Antibody mutations against the NendoU domain of avian infectious bronchitis virus

The target is the NendoU domain of replicase polyprotein 1ab from avian infectious bronchitis virus.

Target sequence: EPRSDVERDFLDMSEESFVEKYGKELGLQHILYGEVDKPQLGGLHTVIGMCRLLRANKLNAKSVTNSDSDVMQNYFVLADNGSYKQVCTVVDLLLDDFLELLRNILKEYGTNKSKVVTVSIDYHSINFMAWFEDGIIKTCYP

Starting antibody Fv, numbered sequentially along its heavy (H:) and light (L:) chains: VH: QVQLQESGPGLVKPSQTLSLTCSFSGFSLSVSNMDVGWIRQPSGKGLEWLAHINRHDIKYYNPSLKSRLTISKDTSKNQVSLKITSVTAADTAVYFCAHGIQDFHVFLYWGQGTLVTVSS VL: DIQMTQSTSSLSASVGDRVTITCRASQSISGYLNWYQQKPGKAVKLLIYYADDLLSGVPSRFSGSGSGTDYTLTISSLQQEDFATYFCQQSSNQPFTFGQGTKLEIK

The two are predicted to dock like this:
């Protein structure tokens, strides 16, 4: 159930086309689509990304309750190949807002200041961790 | 750039509890925002992963040592602590804390290490 | 537990040499293998993650390869600053385990 043109594009477009349209430097393949073909599950830091794989029967998820927050949910996620990870997602974060966050990170940290950086950034009262290398976001998660 | 520094007692007697702290400084990060792991290295030997605490306070322990280990964060002091109970000479090592990245299970930034000797 | 074996504990080489350091896992780790560099008095540095992904800022003379149980770190033309101890680490299964290290010394 997409809530915006960006979310509709994410669900309807190919991975390659979506990443090209919305920014290769934002780490979208890892963050939104995940490393589900790799032995260790990587990425998958949004509800819409997890839903895409659940609808395709490529993922099983068990919730891992670790807070009283209405805003964030932790999951223990198991892919078909047996790989797994703990994932935290923001329950109602619109993909458009998440892309804005990623662009803001690049704007502040993405030029000549650093080669390898981890940063913490508050966005809509949620704290996100981001790993940034040479103008490219490697990952970003709540 | 995030920088980590271990602090420990230097010398601990057998059967006592070893307490270590990891303090950090750097860009806009607090201990509450970090995944932190502890790794040790006995003299002239390899590295042994001990424990890891993620930014959501989920804790992971090496099963061979889990009954003796406690990892915790103290956000008011900007520190991560590791306690090891009932120490023996086998616990003599250099102890490192390191910033981990949850997705890749890597230790991106390491402290310089602190030597702890267990001796009567 | 997955045991990581670096069969060579010490290696002598000259500046300009091509050096290969090997690492073997006791069971398949499917590419979840990281390489670190340790020098006395300095913090340990991550070089390579996911077997062959070079961390930004690490010189391109470093490369990683391997699959299954057998992995290698290659330095294509050794420099003076590359004399150090190198560790592999599997990140496939807890407990995460390290090789015992390979010390690279000047010949």
């Amino acid at each position: 159930e997409p809530r915006s043109d960006v979310e509709r594009d994410f669900l309807d477009m190919s991975e390659e086309s979506f990443v090209e349209k919305y920014g290769k430097e934002l780490g979208l393949q890892h963050i939104l689509y995940g490393e589900v073909d790799k032995p260790q599950l990587g990425g998958l830091h949004t509800v819409i990304g997890m839903c895409r794989l659940l609808r395709a029967n490529k993922l099983n998820a068990k919730s891992v309750t670790n807070s009283d927050s209405d805003v964030m949910q932790n999951y223990f996620v198991l892919a078909d190949n047996g790989s797994y990870k703990q994932v935290c997602t923001v329950v109602d974060l619109l993909l458009d807002d998440f892309l804005e966050l990623l662009r803001n990170i690049l704007k502040e940290y993405g030029t000549n200041k650093s080669k390898v950086v981890t940063v913490s950034i508050d966005y809509h009262s949620i704290n996100f961790m981001a790993w940034f290398e040479d103008g490219i976001i490697k990952t970003c998660y709540p | 750039q995030v920088q980590l520094q271990e602090s420990g007692p230097g010398l601990v007697k057998p059967s006592q509890t070893l307490s270590l702290t990891c303090s950090f400084s750097g860009f806009s990060l607090s201990v509450s925002n970090m995944d932190v792991g502890w790794i040790r290295q006995p003299s002239g030997k390899g590295l042994e992963w001990l424990a890891h605490i993620n930014r959501h306070d989920i804790k992971y322990y090496n099963p061979s040592l889990k009954s003796r280990l406690t990892i915790s964060k103290d956000t008011s002091k900007n520190q991560v602590s590791l306690k090891i109970t009932s120490v023996t000479a086998a616990d003599t090592a250099v102890y490192f804390c390191a910033h981990g990245i949850q997705d890749f299970h890597v230790f991106l930034y390491w402290g310089q290490g602190t030597l702890v000797t267990v001796s009567s | 537990d997955i045991q990581m074996t670096q069969s060579t504990s010490s290696l002598s080489a000259s500046v300009g040499d091509r050096v290969t350091i090997t690492c073997r896992a006791s069971q398949s780790i499917s590419g979840y293998l990281n390489w670190y560099q340790q020098k006395p008095g300095k913090a340990v540095k991550l070089l390579i993650y996911y077997a062959d992904d070079l961390l930004s800022g690490v010189p391109s003379r470093f490369s990683g390869s391997g699959s299954g149980t057998d992995y290698t770190l290659t330095i294509s033309s050794l420099q003076q600053e590359d004399f150090a101890t190198y560790f592999c680490q599997q990140s496939s299964n807890q407990p995460f385990t390290f090789g015992q290290g390979t010390k690279l010394e000047i010949k």

Every structure and binding effect described here comes from computation rather than measurement.

Step 1. With H:Phe104→Tyr + L:Gln94→Leu, predicted engagement of the target is about unchanged. In CDR-H3, the ring still lies against target His30 and Trp131, and it trades contact with Thr139 for a hydrogen bond to the Lys138 backbone. L:Leu94 only grazes target Gln40. The antibody shifts and L:Tyr32 loses its bond to the Gln40 backbone, so gains and losses may cancel. The starting design is kept.

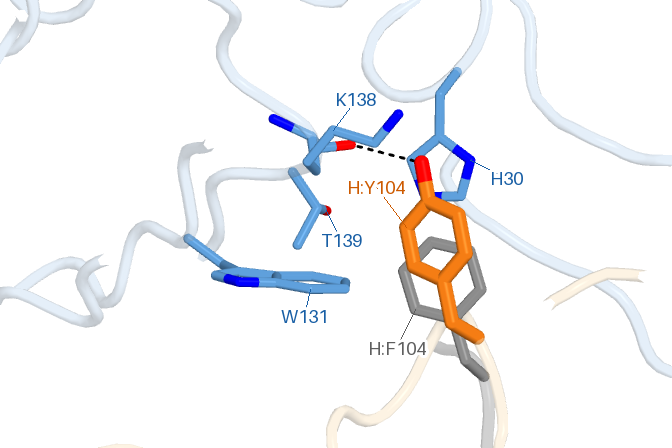
H:Phe104→Tyr, with the old side chain gray, the new one orange, and target His30, Trp131, Lys138 and Thr139 blue. Dashes in these pictures mark polar contacts in a single prediction; the text counts only contacts that most of the models share.

Step 2. If H:Arg55→Asn is made, the antibody is expected to bind better. This CDR-H2 arginine hydrogen-bonds to target Asn127 and the Pro142 backbone while resting against Met129 and Tyr141. The shorter, neutral asparagine keeps only the Pro142 bond. Although H:Phe104 gains contact with target Lys138, the contacts do not readily explain the improvement. This becomes the best design so far.

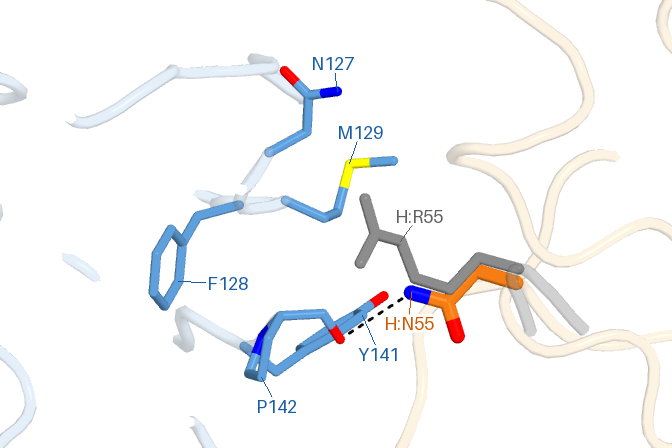
H:Arg55→Asn beside target Asn127, Met129, Tyr141 and Pro142.

Step 3. In the modelled complex, H:Gln102→Asn + H:His105→Ser + L:Tyr49→Arg binds less favorably than the best design so far. H:Asn102 preserves the contacts with target Tyr141, but the small H:Ser105 no longer reaches Gln40. In the framework, L:Arg49 puts a positive charge close to target Lys138. Repulsion and lost packing are both plausible causes, and the mutations are dropped.

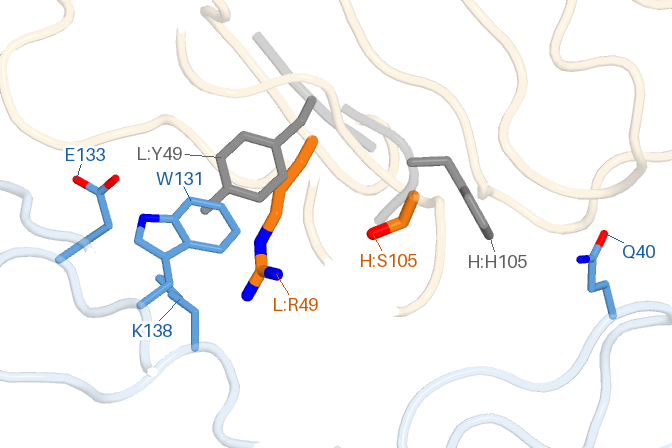
L:Tyr49→Arg + H:His105→Ser with target Gln40, Trp131, Glu133 and Lys138.

Step 4. Computed engagement by the H:Leu29→Gln + H:Asn33→Asp + H:Gln102→Leu variant stays about level. In CDR-H1, H:Gln29 hydrogen-bonds to target Thr118 where leucine had no lasting partner, and H:Asp33 bonds to Ser120. H:Leu102 retains the bond to target Tyr141, which uses the antibody's backbone. The pose moves and CDR-H2 loses contacts with target Gln86 and Cys88, perhaps offsetting the new bonds. Nothing is carried forward.

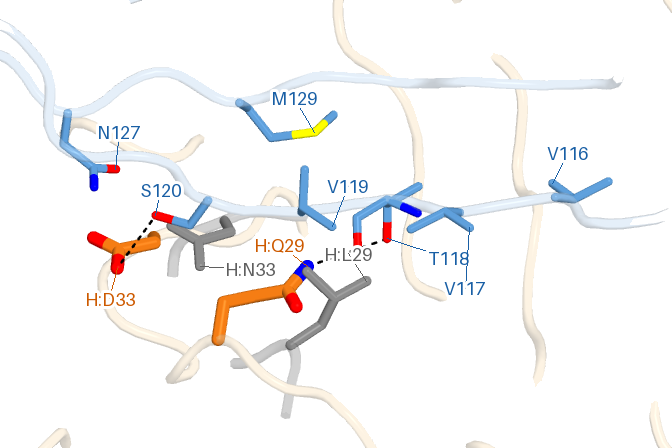
H:Asn33→Asp + H:Leu29→Gln with target Thr118, Ser120, Asn127 and Met129.

Step 5. Making H:Leu29→Gln + L:Tyr32→Ser is predicted to improve binding slightly. H:Gln29 again bonds to target Thr118 and lies along Val119 and Ser120, where an amide suits the strand's hydroxyl groups. L:Ser32 gives up most of the tyrosine's contact with the target's Lys38 to Gln40 loop. As the antibody resettles, H:Asp35 bonds to target Tyr141 and H:His99 to Thr118. Both mutations are kept, though neither can claim the gain alone.

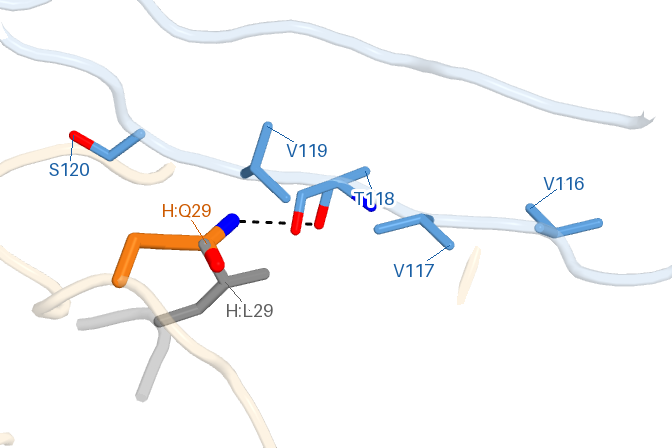
H:Leu29→Gln beside the target strand from Val116 to Ser120.

Step 6. In simulations, H:Asn55→Ser + H:Asp103→Leu + L:Ser92→Val binds far less favorably than the best design so far. In CDR-H3, H:Asp103 hydrogen-bonds to target His30, His45, Thr139 and the Gly43 backbone. A leucine side chain cannot do this, and it ends up against Leu41 and Gly42 in a shifted pose. H:Ser55 loses the bond to target Pro142, while L:Val92 leaves Pro39 and Gln40 for Ser83. Any of these losses could matter, and all three mutations are discarded.

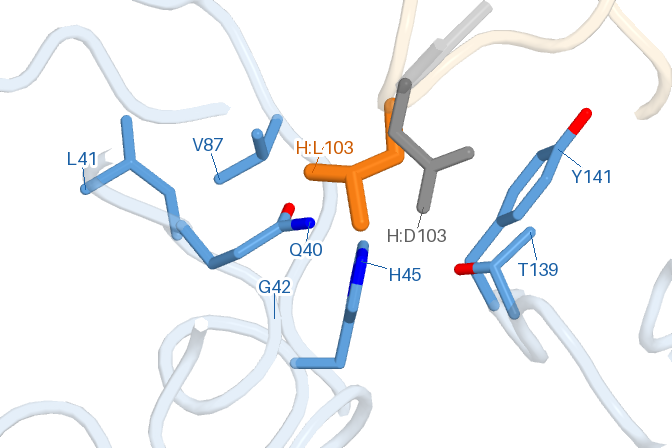
H:Asp103→Leu among target Leu41, Gly42, His45, Thr139 and Tyr141.

Step 7. With H:Asn55→Arg + H:His105→Phe + L:Ser92→Ala, predicted engagement strengthens. The restored arginine bonds to target Asn127 and the Pro142 backbone and stretches across Phe128, Met129 and Tyr141. H:Phe105 takes over the histidine's contact with target Gln40, and L:Ala92 stays against Pro39 but loses a backbone bond to Gln40. Since asparagine outperforms arginine in step 2, the gain may come from the other mutations or the changed surroundings. All three are carried forward.

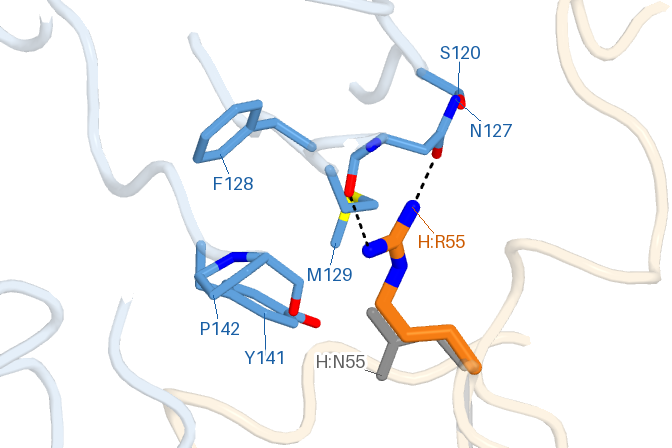
H:Asn55→Arg with target Asn127, Phe128, Met129, Tyr141 and Pro142.

Step 8. If H:Ser28→Asn + H:Arg55→Phe + H:Asp103→Tyr + L:Gln94→Ser are made, the antibody is expected to bind far worse. The variant cannot be placed reliably on the target, so its contacts are unknown. H:Ser28 and L:Gln94 are peripheral beforehand, whereas H:Arg55 and H:Asp103 are extensively hydrogen-bonded. Exchanging those charged groups for aromatic rings is therefore the likelier cause. The set is rejected.

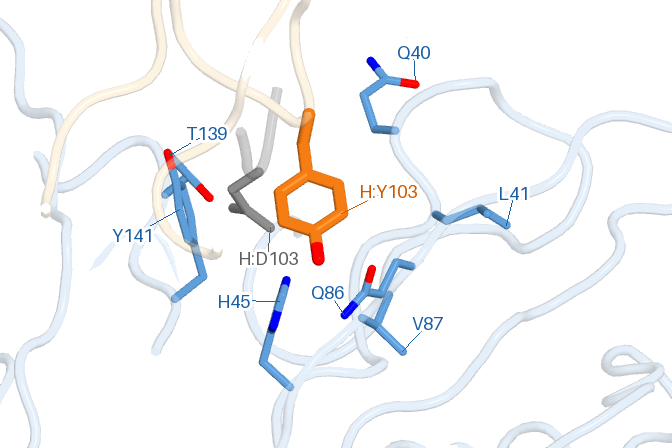
H:Asp103→Tyr with target Gln40, His45, Thr139 and Tyr141.

Step 9. In the modelled complex, H:Asn33→Asp + H:Phe104→Tyr binds about as favorably as the best design so far. H:Asp33 keeps the asparagine's bond to target Ser120 and adds packing there. H:Tyr104 keeps the phenylalanine's neighbors and bonds to the target Lys138 backbone, while L:Ser56 loses its bond to Glu133. A new hydrogen bond often just replaces one to water, which may explain the flat result. Neither mutation is kept.

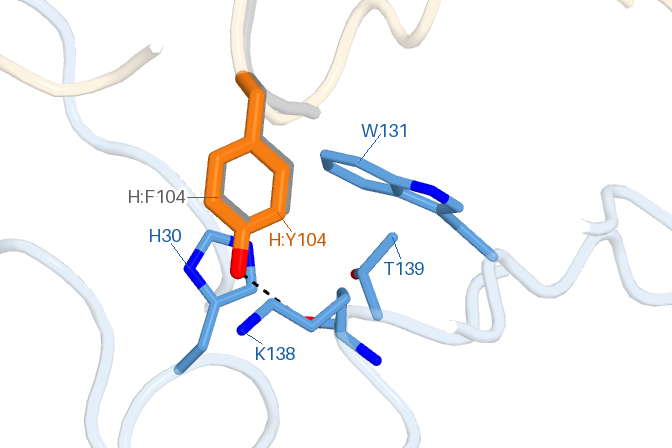
H:Phe104→Tyr among target His30, Trp131, Lys138 and Thr139.

Step 10. Predicted engagement by the H:Phe104→Tyr + L:Ser32→Gly variant holds roughly steady. This time the tyrosine bonds to target His30 as well as the Lys138 backbone, but neighboring H:Asp103 loses its bond to Gly43. L:Ser32 only skims target Lys38 and Pro39, so removing its side chain probably costs little. The design from step 7 stands.

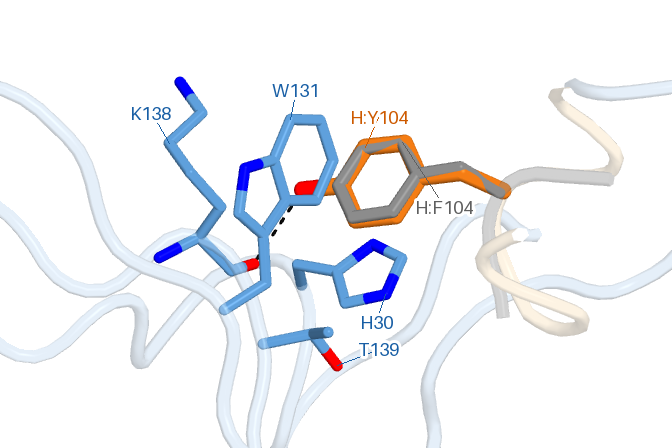
H:Phe104→Tyr shown with target His30, Trp131, Lys138 and Thr139.

Step 11. With L:Phe96→Trp, the antibody is expected to bind about equally well. The larger CDR-L3 ring settles against target Gln40, which phenylalanine hardly reaches. Elsewhere, CDR-H1 gains contacts with target Thr118 while H:His99 loses its bond to it. The site appears to accept extra bulk without rewarding it, and the mutation is left out.

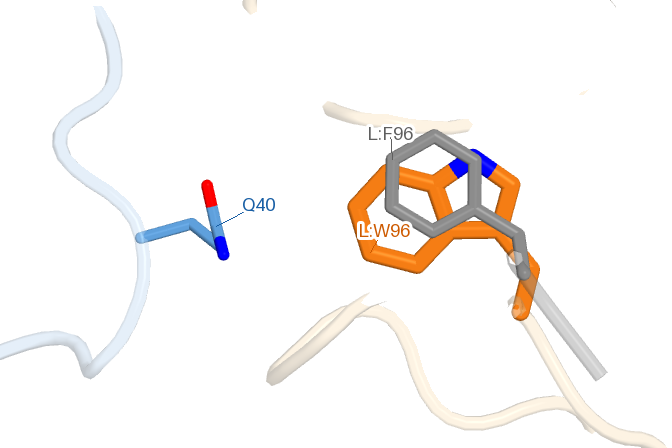
L:Phe96→Trp next to target Gln40.

Step 12. In simulations, H:Gln102→Tyr binds about as well as the best design so far. The backbone bond to target Tyr141 survives, and the tyrosine adds packing against that residue and hydrogen bonds to Gln86 and the Val87 backbone. These extra contacts bring no clear benefit, so glutamine stays. Every residue tried here keeps the backbone bond, suggesting that the side chain is secondary.

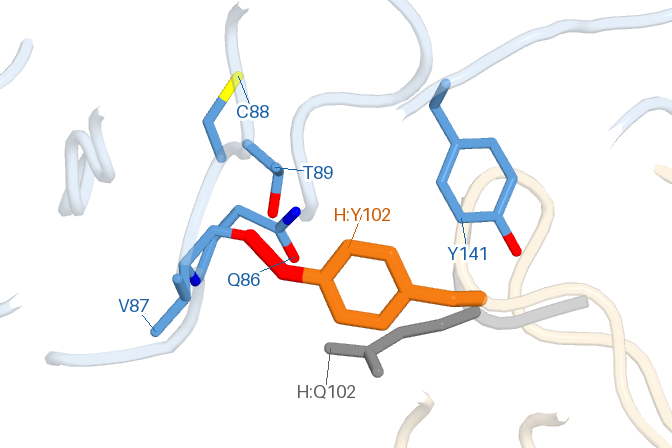
H:Gln102→Tyr with target Gln86, Val87 and Tyr141.

Step 13. With H:Ile101→Leu + L:Leu55→Asn, computed engagement weakens. H:Ile101 touches target Met129 and Trp131, but the differently branched leucine holds only Trp131. In CDR-L2, polar L:Asn55 largely gives up the leucine's contact with the same tryptophan. Both changes thin the nonpolar cover over this patch, a likely reason for the decline. Neither is retained.

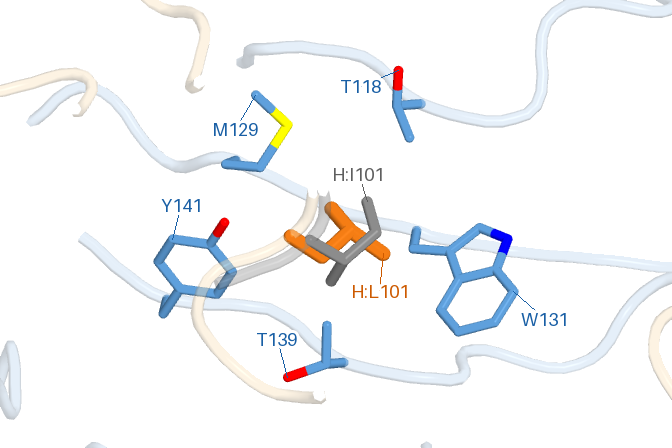
H:Ile101→Leu near target Thr118, Met129, Trp131 and Tyr141.

Step 14. Making H:Arg55→Met + H:Tyr60→Thr + H:Tyr109→Trp + L:Tyr49→Val is predicted to worsen binding. Methionine still lies against target Met129 and Tyr141 but lacks the arginine's hydrogen bonds, and the short L:Val49 scarcely reaches Trp131. H:Thr60 loses only a marginal contact, while H:Trp109 gains packing with target Lys115 and Val116. The pose shifts, creating a salt bridge from L:Asp53 to target Lys138 but detaching H:Gln29 from Thr118, Val119 and Ser120. The losses apparently dominate, and the set is dropped.

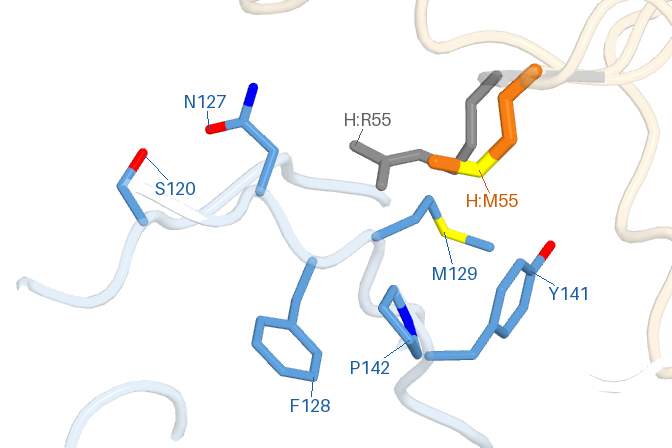
H:Arg55→Met beside target Asn127, Met129, Tyr141 and Pro142.

Step 15. When modelled, H:Asp35→Lys + H:Asp103→Thr binds far less favorably than the best design so far. No dependable arrangement of the complex emerges, leaving only the old contacts to reason from. Lysine puts a long, positive side chain where H:Asp35 bonds to target Tyr141. Threonine removes the carboxylate that faces target His30, His45 and Thr139. Either change could be responsible, and both aspartates stay.

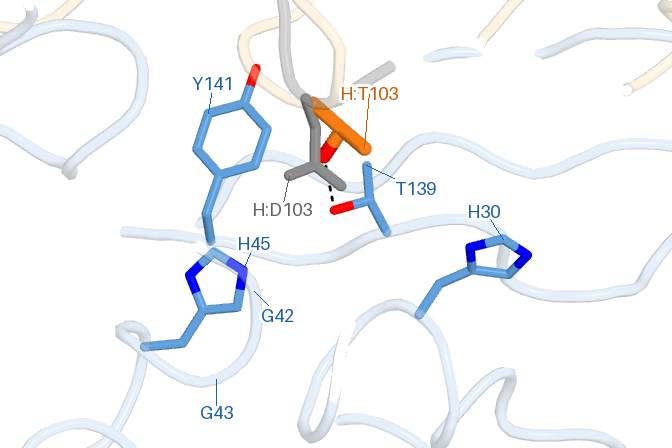
H:Asp103→Thr among target His30, Gly43, His45 and Thr139.

Step 16. Predicted engagement by the L:Ala92→Val variant falls sharply. In CDR-L3, alanine sits against target Pro39, whereas valine ends up at Ser83 with the antibody displaced. H:Asp103 also loses its bonds to target His30 and Gly43. The site seems to fit alanine or serine but not a branched side chain, so alanine stays. The same valine appears in step 6, which means that decline cannot be assigned to H:Asp103→Leu alone.

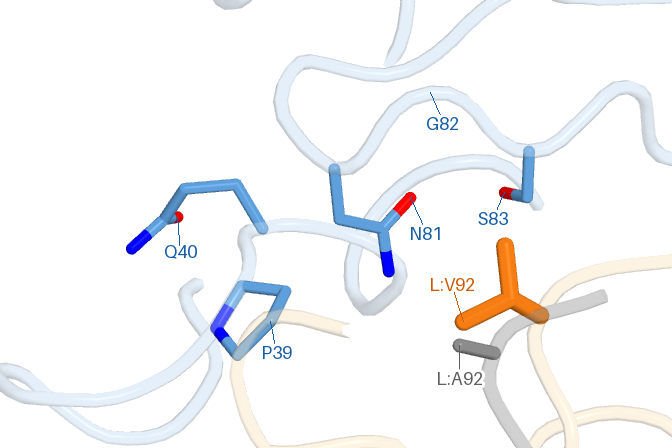
L:Ala92→Val with target Pro39, Gln40 and Ser83.

Step 17. If H:Asn33→Asp + H:Ile58→Asn + H:Val106→Leu + L:Gln94→Leu are made, the antibody is expected to bind slightly better. H:Asp33 adds packing to the existing bond with target Ser120, and H:Asn58 turns a glancing contact with Gln73 into a hydrogen bond. The longer H:Leu106 reaches target Trp131, which valine does not, while L:Leu94 remains at the fringe near Gln40. Small contributions may be adding up, though none is isolated. All four mutations are kept.

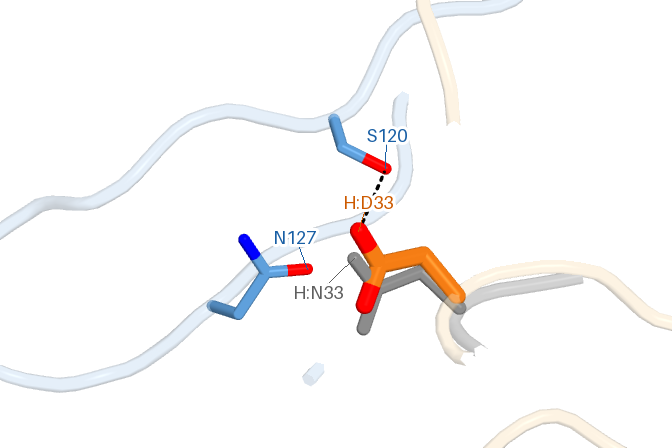
H:Asn33→Asp beside target Ser120 and Asn127.

Step 18. In simulations, H:Ser30→Pro + H:Asn58→Ile + H:Phe104→Tyr + L:Ser91→Thr binds about as favorably as the best design so far. H:Pro30 merely brushes target Ser120, and H:Ile58 replaces the bond to Gln73 with packing. H:Tyr104 again bonds to target His30 and the Lys138 backbone, while L:Thr91 loses a backbone bond to Gln40. The exchanges seem to balance, and none is adopted.

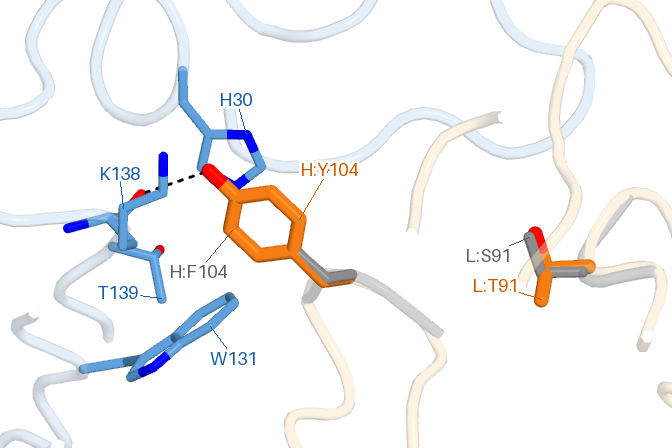
H:Phe104→Tyr + L:Ser91→Thr with target His30, Trp131, Lys138 and Thr139.

Step 19. With H:Asp33→Glu + H:Asp35→Met + H:Phe105→Gln, computed engagement wanes. The longer H:Glu33 bonds to target Asn127 as well as Ser120, but H:Met35 loses the bond to Tyr141. H:Gln105 touches target Lys85 in place of the surface that phenylalanine covers across Gln40, Leu41, Gly42 and Gln86. These losses probably outweigh the glutamate's added reach, and the mutations are set aside.

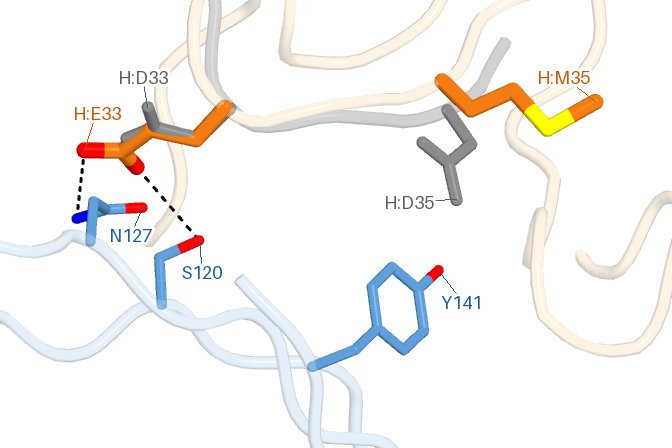
H:Asp33→Glu + H:Asp35→Met with target Ser120, Asn127 and Tyr141.

The best design overall comes from step 17 and carries H:Leu29→Gln + H:Asn33→Asp + H:Ile58→Asn + H:His105→Phe + H:Val106→Leu + L:Tyr32→Ser + L:Ser92→Ala + L:Gln94→Leu. It is predicted to bind far better than the starting antibody, and its interface is modelled with moderate confidence.

Final sequence: VH: QVQLQESGPGLVKPSQTLSLTCSFSGFSQSVSDMDVGWIRQPSGKGLEWLAHINRHDNKYYNPSLKSRLTISKDTSKNQVSLKITSVTAADTAVYFCAHGIQDFFLFLYWGQGTLVTVSS VL: DIQMTQSTSSLSASVGDRVTITCRASQSISGSLNWYQQKPGKAVKLLIYYADDLLSGVPSRFSGSGSGTDYTLTISSLQQEDFATYFCQQSANLPFTFGQGTKLEIK

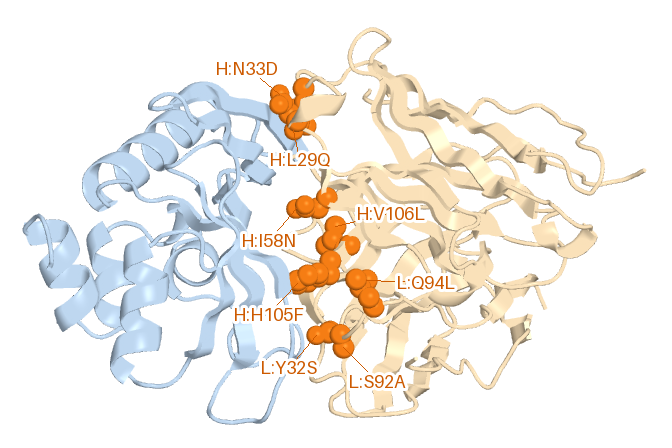
The whole final complex, with the target pale blue, the antibody pale orange, and side chains that differ from the start as orange spheres.

The predictions favor a binder with a polar center: H:Asp103 facing target His30, His45 and Thr139, and H:Asp35 bonded to Tyr141. Every variant that replaces either aspartate is predicted to bind worse, although each carries other mutations too. Alongside, they favor nonpolar cover for target Trp131 from H:Ile101, H:Leu106, H:Leu108, L:Tyr49 and L:Leu55, with either phenylalanine or tyrosine at H:104. A ring at H:105 suits the target loop around Gln40.

Along the target's Thr118 to Ser120 strand, the favored design offers hydrogen-bonding partners in H:Gln29, H:Asp33 and H:His99. At H:55, arginine and asparagine both bond to the target Pro142 backbone, and the choice between them may depend on context. H:102 appears tolerant of different side chains.

The clearest computed warning is to keep L:92 small beside target Pro39, since valine alone disrupts the complex. With less certainty, the predictions also argue against a positive charge near target Lys138 and against short or polar replacements around Trp131. They often give no reward for an added hydrogen bond, so each new contact should be weighed against what the rest of the interface loses.